Biochemist: The target is the ATP-dependent Clp protease adapter protein ClpS from Cyanophyceae: MSTSISTIEKPSVSTVRKIAPRYRVLLHNDDFNSMEYVVEALIETVPSLTAPQAIDIMMQTHNTGIGLVIVCEMEHAEFYCEGLKGKGLTSTIEPEE

The starting antibody Fv, numbered sequentially along each chain, is: VH: EVQLQESGPSLVKPSQTLSLTCSVTGDTSLFLGWSWIRKFPGNKLEYMGYIDLIGDTYYHPSLKSRISITRDTSKNQHYLQLSSVTTEDTATYYCANTSRGYWGEGTLVTVSA VL: DIVLTQSPATLSVTPGDSVSLSCRASQSVRFHLHWYQQKSHESPRLLIKYATTRLSGIPSRFSGSGSGTDFTLSINSVETEDFGMYFCQQVIGYTSTFGGGTKLEIK

Predicted structure:
């Protein structure tokens, strides 16, 4: 039989990436770091964030206790989380789904 | 470039309220709040207080009963009021964002009868 | 109130000397400490933020070190334009305090 379209095919590289688990990097509120420091730490740790995005994350964290920093693959999420903790912030990761 | 400029009277009588304005020009979208700092004769600096981007204020405990910091975001201005002044309040007053290192030129206020 | 004690109060040096300025906090401020220079009739100039980070445009002869309660500003090979006042500022949380300052003057 043809190994054609009607058979189960190996997912493409793009499809595999979409299936791979993604992680939320979370920032937790604390009373020790100023708003300006939090924004600076976010921009330095996660260079894809713009200043407006970092400000929004800081405000979310301040107002609700938790801010979503970024959603990315596990290796990057661990790197960002450790970077934020290294700057004296409280950060965790969790699976997106 | 962001610039800060203090304005207000240079002479205030004892027991009156000192009122200063900080006018900010330039792109303020990256600034999260503003401080007032004063420098006494003898080169001592005192951090007086801070107002953040949502309007919450944080004051030095020794000034809490006499200080008010407010803002008008539509004018890019923020204001200092210090009530019941004495000659010990004579100082150069600065508005600033100390996290990013931006300071006004400062304005000398003398409290004298 | 977090008290910052700067020492010495005055340093008299010759250009070319290397110096260290001390700032001691009454309780831990972790790394939340800034260093300023203020010359006569000028506004304070931020040199070092968060204990060790030199701002853009600040000469490399300036460096900051320390954490917790003990902090040092180092100036390697003082130049004539470096004379003036130096202040530390703790920036932990939303309120702040300054040290009493160190005057760096020509010998």
């Amino acid at each position: 039989m043809s190994t054609s379209i009607s058979t189960i095919e190996k997912p493409s590289v793009s499809t595999v990436r979409k299936i791979a688990p993604r992680y939320r990097v979370l920032l937790h509120n604390d009373d020790f770091n100023s708003m300006e420091y939090v924004v600076e730490a976010l921009i330095e740790t996660v260079p894809s964030l713009t200043a407006p995005q970092a400000i929004d994350i800081m405000m979310q964290t301040h107002n609700t206790g938790i801010g979503l920093v970024i959603v990315c693959e596990m290796e990057h999420a661990e790197f960002y989380c450790e970077g934020l903790k290294g700057k004296g912030l409280t950060s965790t990761i969790e699976p997106e789904e | 470039e962001v610039q800060l400029q203090e304005s207000g009277p240079s002479l205030v009588k004892p027991s009156q309220t000192l009122s200063l304005t900080c006018s900010v020009t330039g792109d303020t979208s990256l600034f999260l709040g503003w401080s007032w700092i004063r420098k006494f004769p003898g080169n001592k600096l005192e951090y007086m207080g801070y107002i953040d981007l949502i309007g919450d204020t944080y004051y030095h405990p020794s000034l809490k009963s006499r200080i008010s910091i407010t803002r008008d975001t539509s004018k890019n201005q923020h204001y200092l009021q210090l009530s019941s002044v004495t000659t010990e309040d004579t100082a150069t007053y600065y508005c600033a964002n100390t996290s990013r290192g931006y300071w006004g030129e400062g304005t000398l206020v003398t409290v004298s009868a | 109130d977090i008290v910052l004690t700067q020492s010495p109060a005055t340093l008299s040096v010759t250009p070319g000397d290397s110096v260290s300025l001390s700032c001691r906090a009454s309780q831990s401020v972790r790394f939340h400490l800034h260093w300023y220079q203020q010359k006569s009739h000028e506004s304070p100039r931020l040199l070092i933020k968060y204990a060790t980070t030199r701002l853009s445009g600040i000469p490399s002869r300036f460096s900051g070190s320390g954490s917790g309660t003990d902090f040092t500003l180092s100036i390697n090979s003082v130049e004539t334009e470096d004379f003036g006042m130096y202040f530390c500022q703790q920036v932990i949380g939303y309120t702040s305090t300054f040290g009493g300052g160190t005057k760096l003057e020509i010998k």

All structures and outcomes here come from computed predictions, with no affinity measured. What does VH S29->V do in the first round?

Structural biologist: It scores about level with the starting design, which we keep. In CDR-H1, serine only grazes target I55, and valine finds no stable contact. Nearby, VH F31 and L53 pick up target I55 and M58 respectively, while VH L30 loses target A51 and VH L32 loses target M35 and I55. These shifts may offset each other.

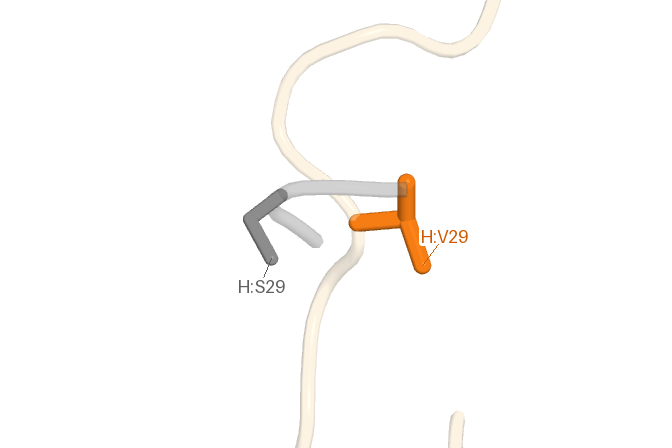
VH S29->V, with the old binder overlaid on the new pose, the old side chain gray and the new one orange; target residues, blue in close-ups, are too distant to appear here. These views use one predicted model apiece and draw its polar contacts as dashes; some don't hold up in repeat predictions, and the text doesn't count them.

Biochemist: What about VL Y50->I?

Structural biologist: Predicted affinity is essentially unchanged, so tyrosine stays. Either side chain at this CDR-L2 position rests against target Y37, suggesting that the contact does not require a ring. Elsewhere, VL Y94 loses its packing on target M35.

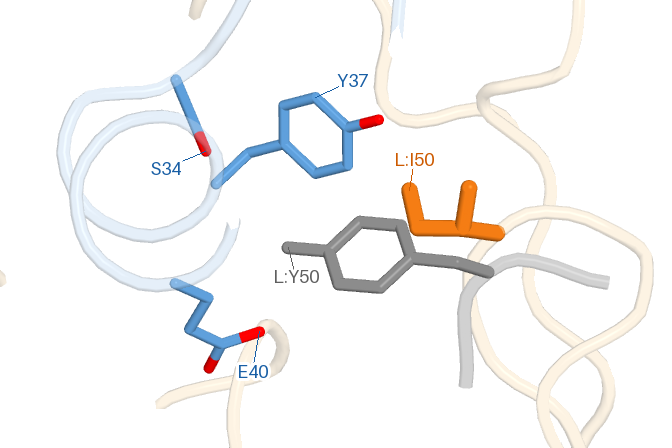
VL Y50->I with target S34, Y37 and E40.

Biochemist: How does VH L32->H fare?

Structural biologist: It scores far below the starting design and is dropped. This CDR-H1 leucine nestles among target M35, E36, V39 and I55, a largely hydrophobic helical patch. Histidine's polar ring may fit poorly there, but the variant cannot be placed reliably, so its contacts are unknown.

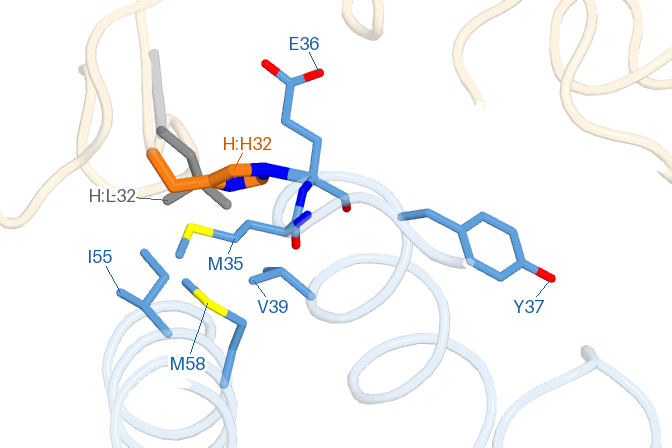
VH L32->H with target M35, E36, V39 and I55.

Biochemist: And VL R30->N?

Structural biologist: The prediction hardly moves, and we retain arginine. From CDR-L1, it hydrogen-bonds to the backbone of target G88, while the shorter asparagine has no lasting partner. That bond appears dispensable in this design.

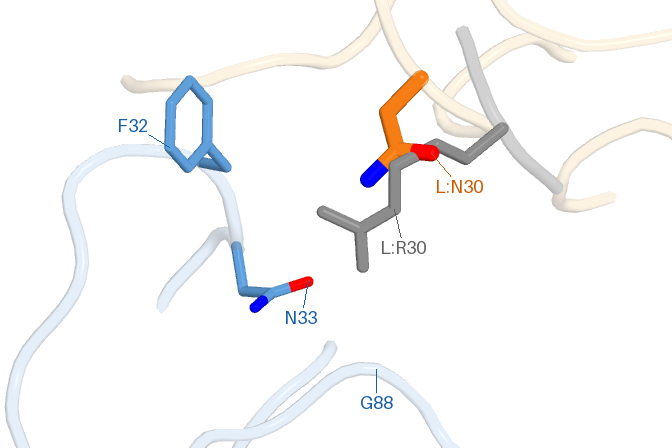
VL R30->N with target F32, N33 and G88.

Biochemist: What happens with VH L30->I?

Structural biologist: It scores much like the starting design, so leucine remains. Both isomers pack against target A51 from CDR-H1, as suits their similar hydrophobic character. A hydrogen bond appears between VL R30 and target N33, while that between VH N97 and target E36 disappears.

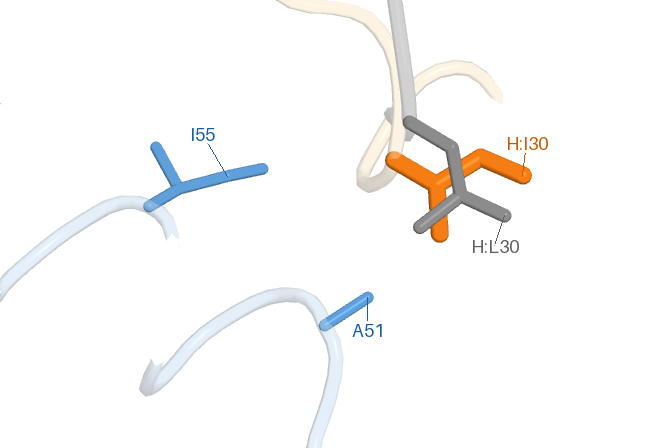
VH L30->I with target A51 and I55.

Biochemist: What does VH L32->D do?

Structural biologist: Predicted affinity stays about the same, and the substitution is not adopted. Aspartate keeps none of leucine's packing on target M35, E36, V39 and I55, and VH S99 also loses target E36. VH I54 gains target M35, which might compensate, but the contacts do not really explain why aspartate is tolerated when histidine is not.

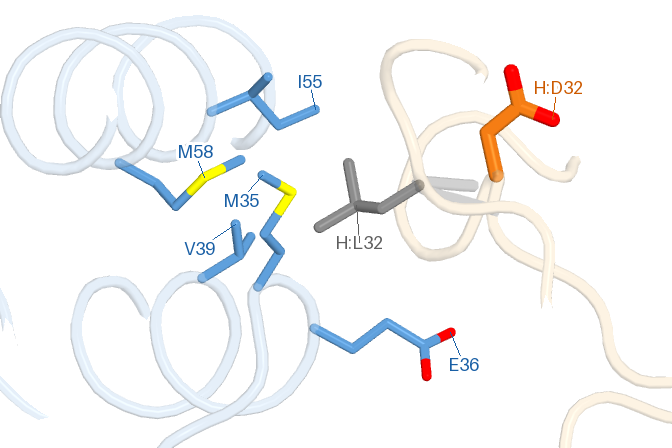
VH L32->D with target M35, E36, V39 and I55.

Biochemist: How about VH D52->H?

Structural biologist: That is predicted to impair binding, so aspartate stays. It lightly touches target M35 from CDR-H2. The histidine variant yields no dependable model of the complex, leaving the cause open.

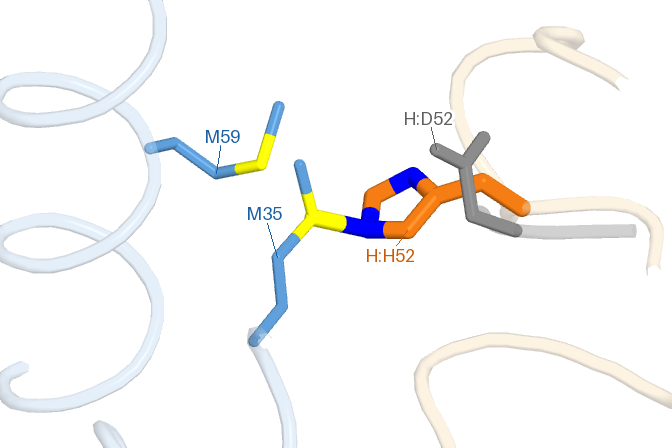
VH D52->H with target M35 and M59.

Biochemist: And next door, VH L53->V?

Structural biologist: It roughly ties with the starting design and is set aside. Leucine only brushes target I55, and valine makes no consistent contact, so there is probably little to lose by shortening it. VL Y94 also slips away from target M35.

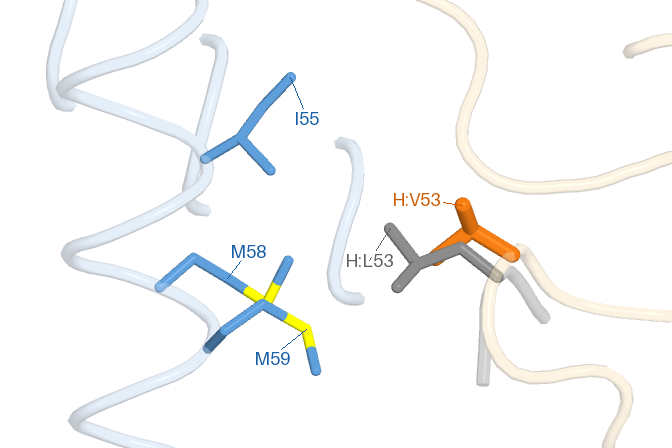
VH L53->V with target I55, M58 and M59.

Biochemist: What comes of VH Y50->F?

Structural biologist: There is little change in predicted binding, and tyrosine remains. Removing this CDR-H2 hydroxyl removes its hydrogen bond to target E36, which phenylalanine scarcely reaches. The bond seems to add little, perhaps because water can satisfy the glutamate instead.

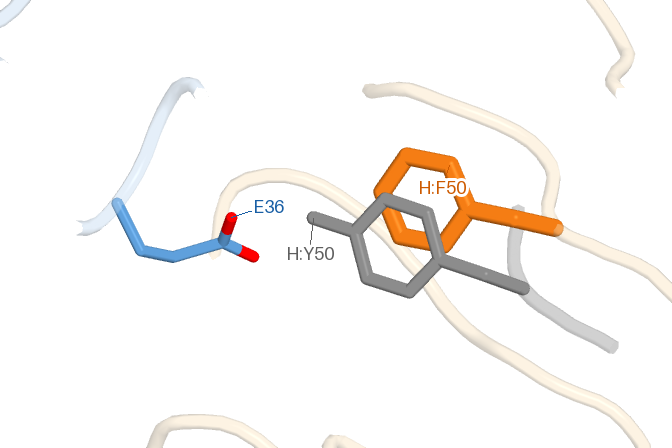
VH Y50->F with target E36.

Biochemist: Where does VH L32->N land?

Structural biologist: Predicted affinity is much lower, so we keep leucine and its packing on target M35, E36, V39 and I55. No trustworthy pose emerges with asparagine. Lost hydrophobic contact cannot be the whole explanation, since the similarly sized, charged aspartate is tolerated.

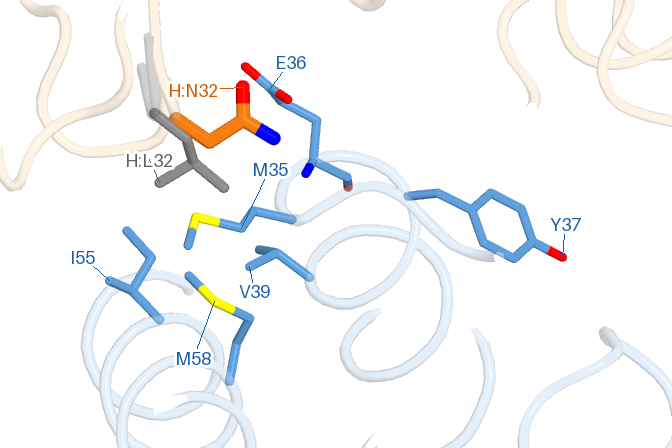
VH L32->N, overlaid on the earlier design's pose, with target M35, E36, V39 and I55.

Biochemist: What about VL Y50->F?

Structural biologist: It scores on a par with the starting design, which still stands. Phenylalanine preserves the packing on target Y37 and adds target E40, while VH N97 loses its hydrogen bond to target E36. Together with the isoleucine result, this suggests that several nonpolar shapes serve here.

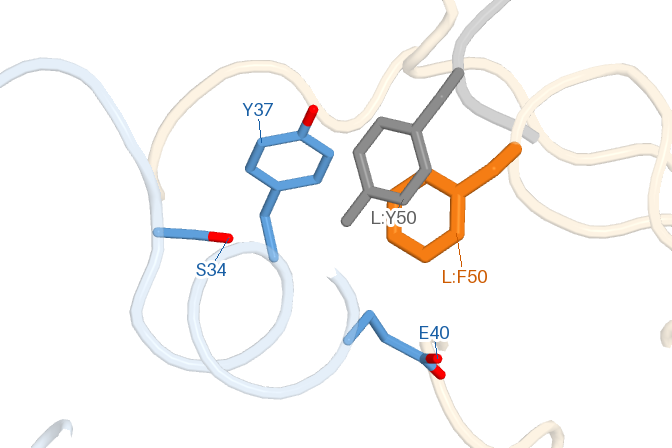
VL Y50->F with target S34, Y37 and E40.

Biochemist: How does VL I92->V fare?

Structural biologist: It scores far above the starting design and becomes the best design so far. In CDR-L3, isoleucine only skims target F32, whereas valine packs against that loop residue. Being one carbon smaller may let it settle closer while staying branched and hydrophobic, though this contact alone hardly explains so large a gain.

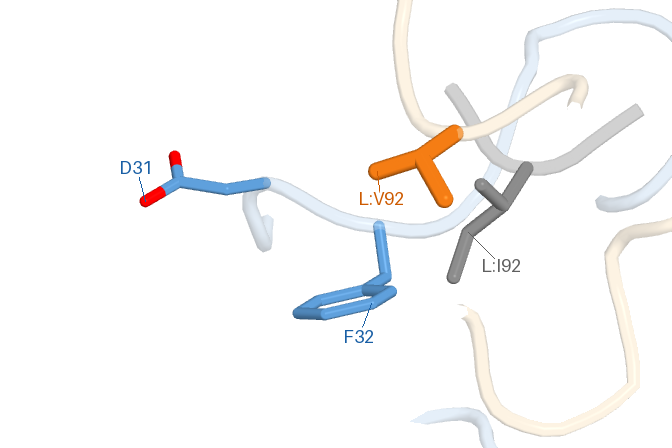
VL I92->V with target D31 and F32.

Biochemist: With VL V92 carried forward, what does VL V91->N do?

Structural biologist: Predicted affinity is lower than for the best design so far, so valine stays. It has no persistent target contact, and asparagine merely grazes target S34. The cost may lie in how CDR-L3 is supported, but the contacts do not show that.

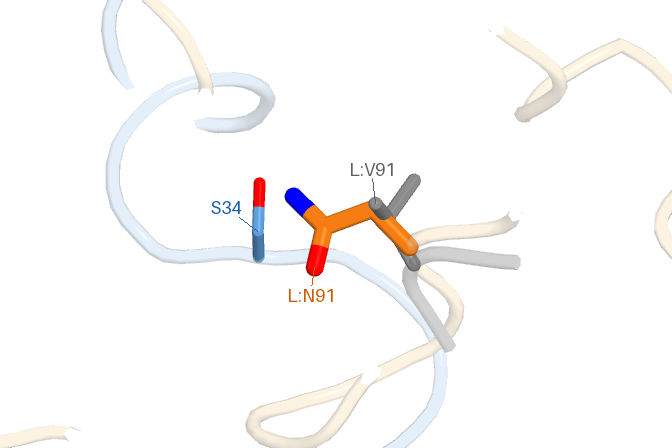
VL V91->N with target S34.

Biochemist: And VH D52->Y?

Structural biologist: It about matches the best design so far and is not retained. Aspartate now packs on target M35, and so does tyrosine, although VH L53 loses target M59. Bulk alone therefore seems an unlikely reason for histidine's earlier penalty, though that round uses a different background.

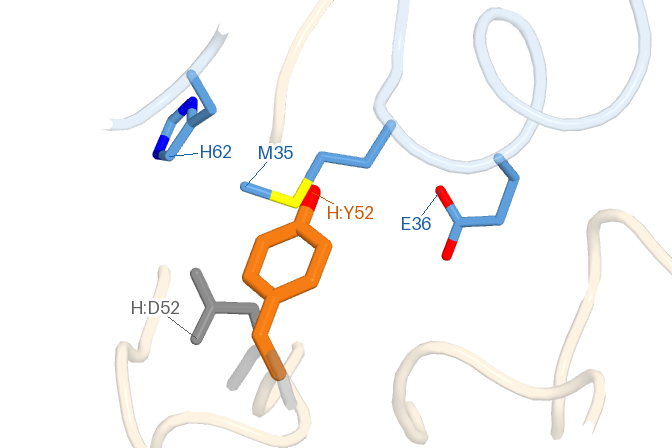
VH D52->Y with target M35, E36 and H62.

Biochemist: What happens with VH S99->E?

Structural biologist: Predicted binding holds about steady, and serine remains. Both residues pack against target E36 from CDR-H3, but glutamate brings its own negative charge close to the target's. Any repulsion seems small or offset, perhaps because the flexible side chains have access to water.

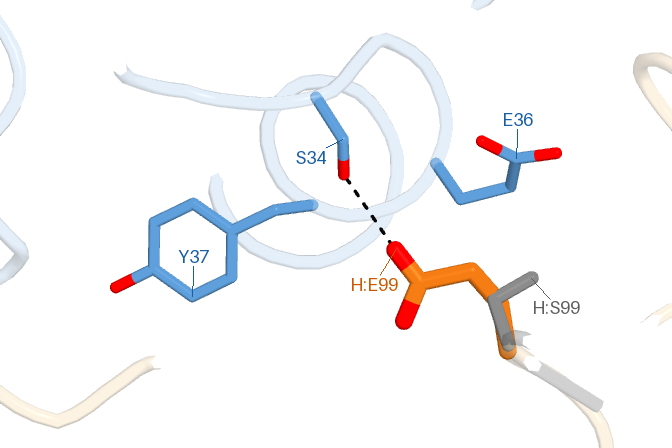
VH S99->E with target S34, E36 and Y37.

Biochemist: How about VL F31->I?

Structural biologist: This substitution is predicted to improve binding, and it joins VL V92 in the best design so far. Both side chains pack on target Y37 from CDR-L1, while neighbouring VL H32 stops packing on target N33. The more compact isoleucine may fit the tyrosine ring better, but no added contact accounts for the gain.

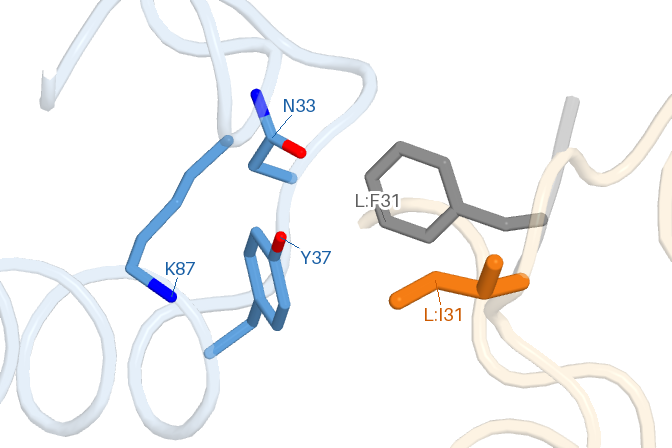
VL F31->I with target N33, Y37 and K87.

Biochemist: What does VL V91->N do in this background?

Structural biologist: It scores below the best design so far and is dropped again. Either residue only brushes target S34. VL Y50 trades its hydrogen bond to the backbone of target Y37 for one to target E40, and VH L32 loses target M58. The repeated penalty hints at an indirect, structural role for valine.

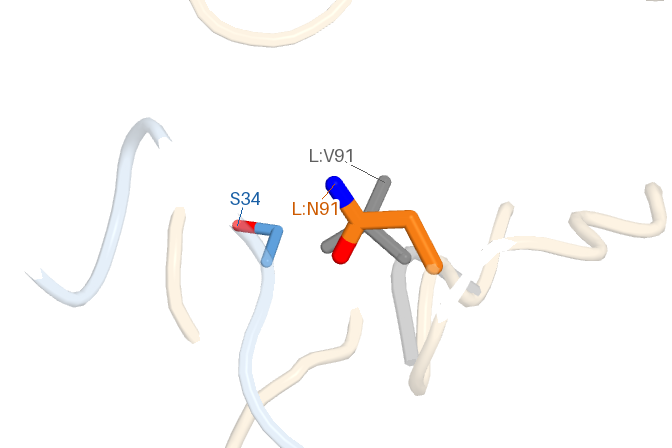
VL V91->N with target S34.

Biochemist: And VL R30->N in this background?

Structural biologist: Predicted affinity is lower this time, so arginine stays. Asparagine preserves its packing on target F32 but loses the hydrogen bond to the backbone of target G88, and VH L32 loses target V39. Arginine's reach may matter more in this interface, since losing the same bond costs little in the starting design.

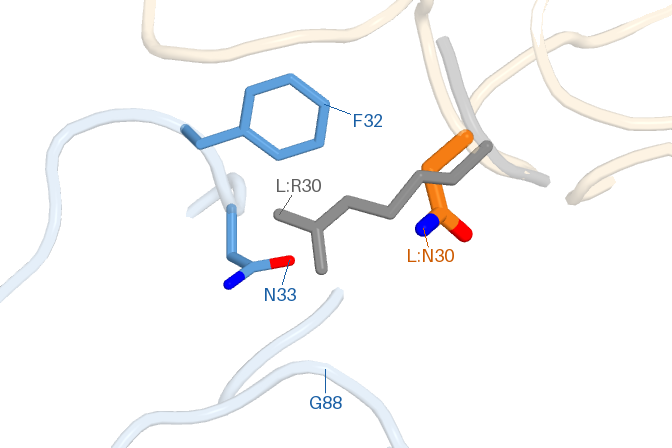
VL R30->N with target F32, N33 and G88.

Biochemist: Which design is best overall?

Structural biologist: The one carrying VL I92->V + VL F31->I. It scores far above the start, and its interface is predicted with moderate confidence. Its sequence is: VH: EVQLQESGPSLVKPSQTLSLTCSVTGDTSLFLGWSWIRKFPGNKLEYMGYIDLIGDTYYHPSLKSRISITRDTSKNQHYLQLSSVTTEDTATYYCANTSRGYWGEGTLVTVSA VL: DIVLTQSPATLSVTPGDSVSLSCRASQSVRIHLHWYQQKSHESPRLLIKYATTRLSGIPSRFSGSGSGTDFTLSINSVETEDFGMYFCQQVVGYTSTFGGGTKLEIK

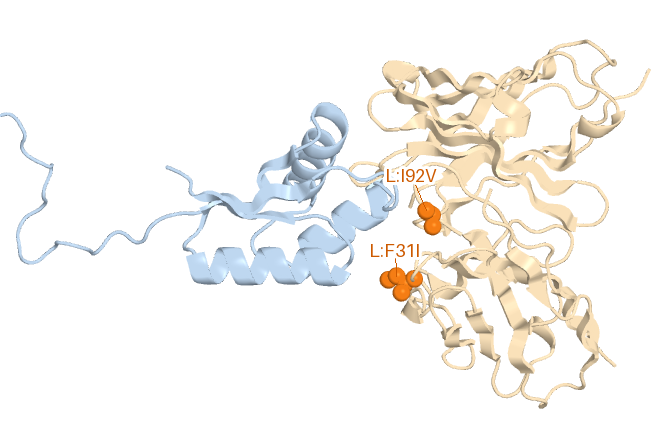
The whole final complex, with the target pale blue, the binder pale orange and the substituted side chains, VL I31 and V92, as orange spheres.

Biochemist: So what does this target want from a binder?

Structural biologist: The predictions favor compact, branched hydrophobic side chains against the target's aromatic rings: VL V92 on target F32 and VL I31 on target Y37. Polar contacts surround them. VL R30 reaches the backbone of target G88, VL H32 hydrogen-bonds to target N33, and VL G93 pairs backbone to backbone with target F32. VL K49 forms a salt bridge with target E40, while VH Y58 and VL Y94 hydrogen-bond to target H62. Of these polar partners, only VL R30 is tested, and its long side chain is preferred in the final design.

On the target's helices, VH L32 covers the patch around target M35, V39, I55 and M58, flanked by VH L30 on target A51 and VH L53 and I54 on target M59. Aliphatic side chains suit this surface, although the tolerance for aspartate at VH 32 remains unexplained. There is latitude at VL 50 for isoleucine or phenylalanine, at VH 50 for phenylalanine and at VH 99 for glutamate. The predictions argue against histidine or asparagine at VH 32 most strongly, and also against histidine at VH 52, asparagine at VL 91 and, with both retained substitutions present, asparagine at VL 30.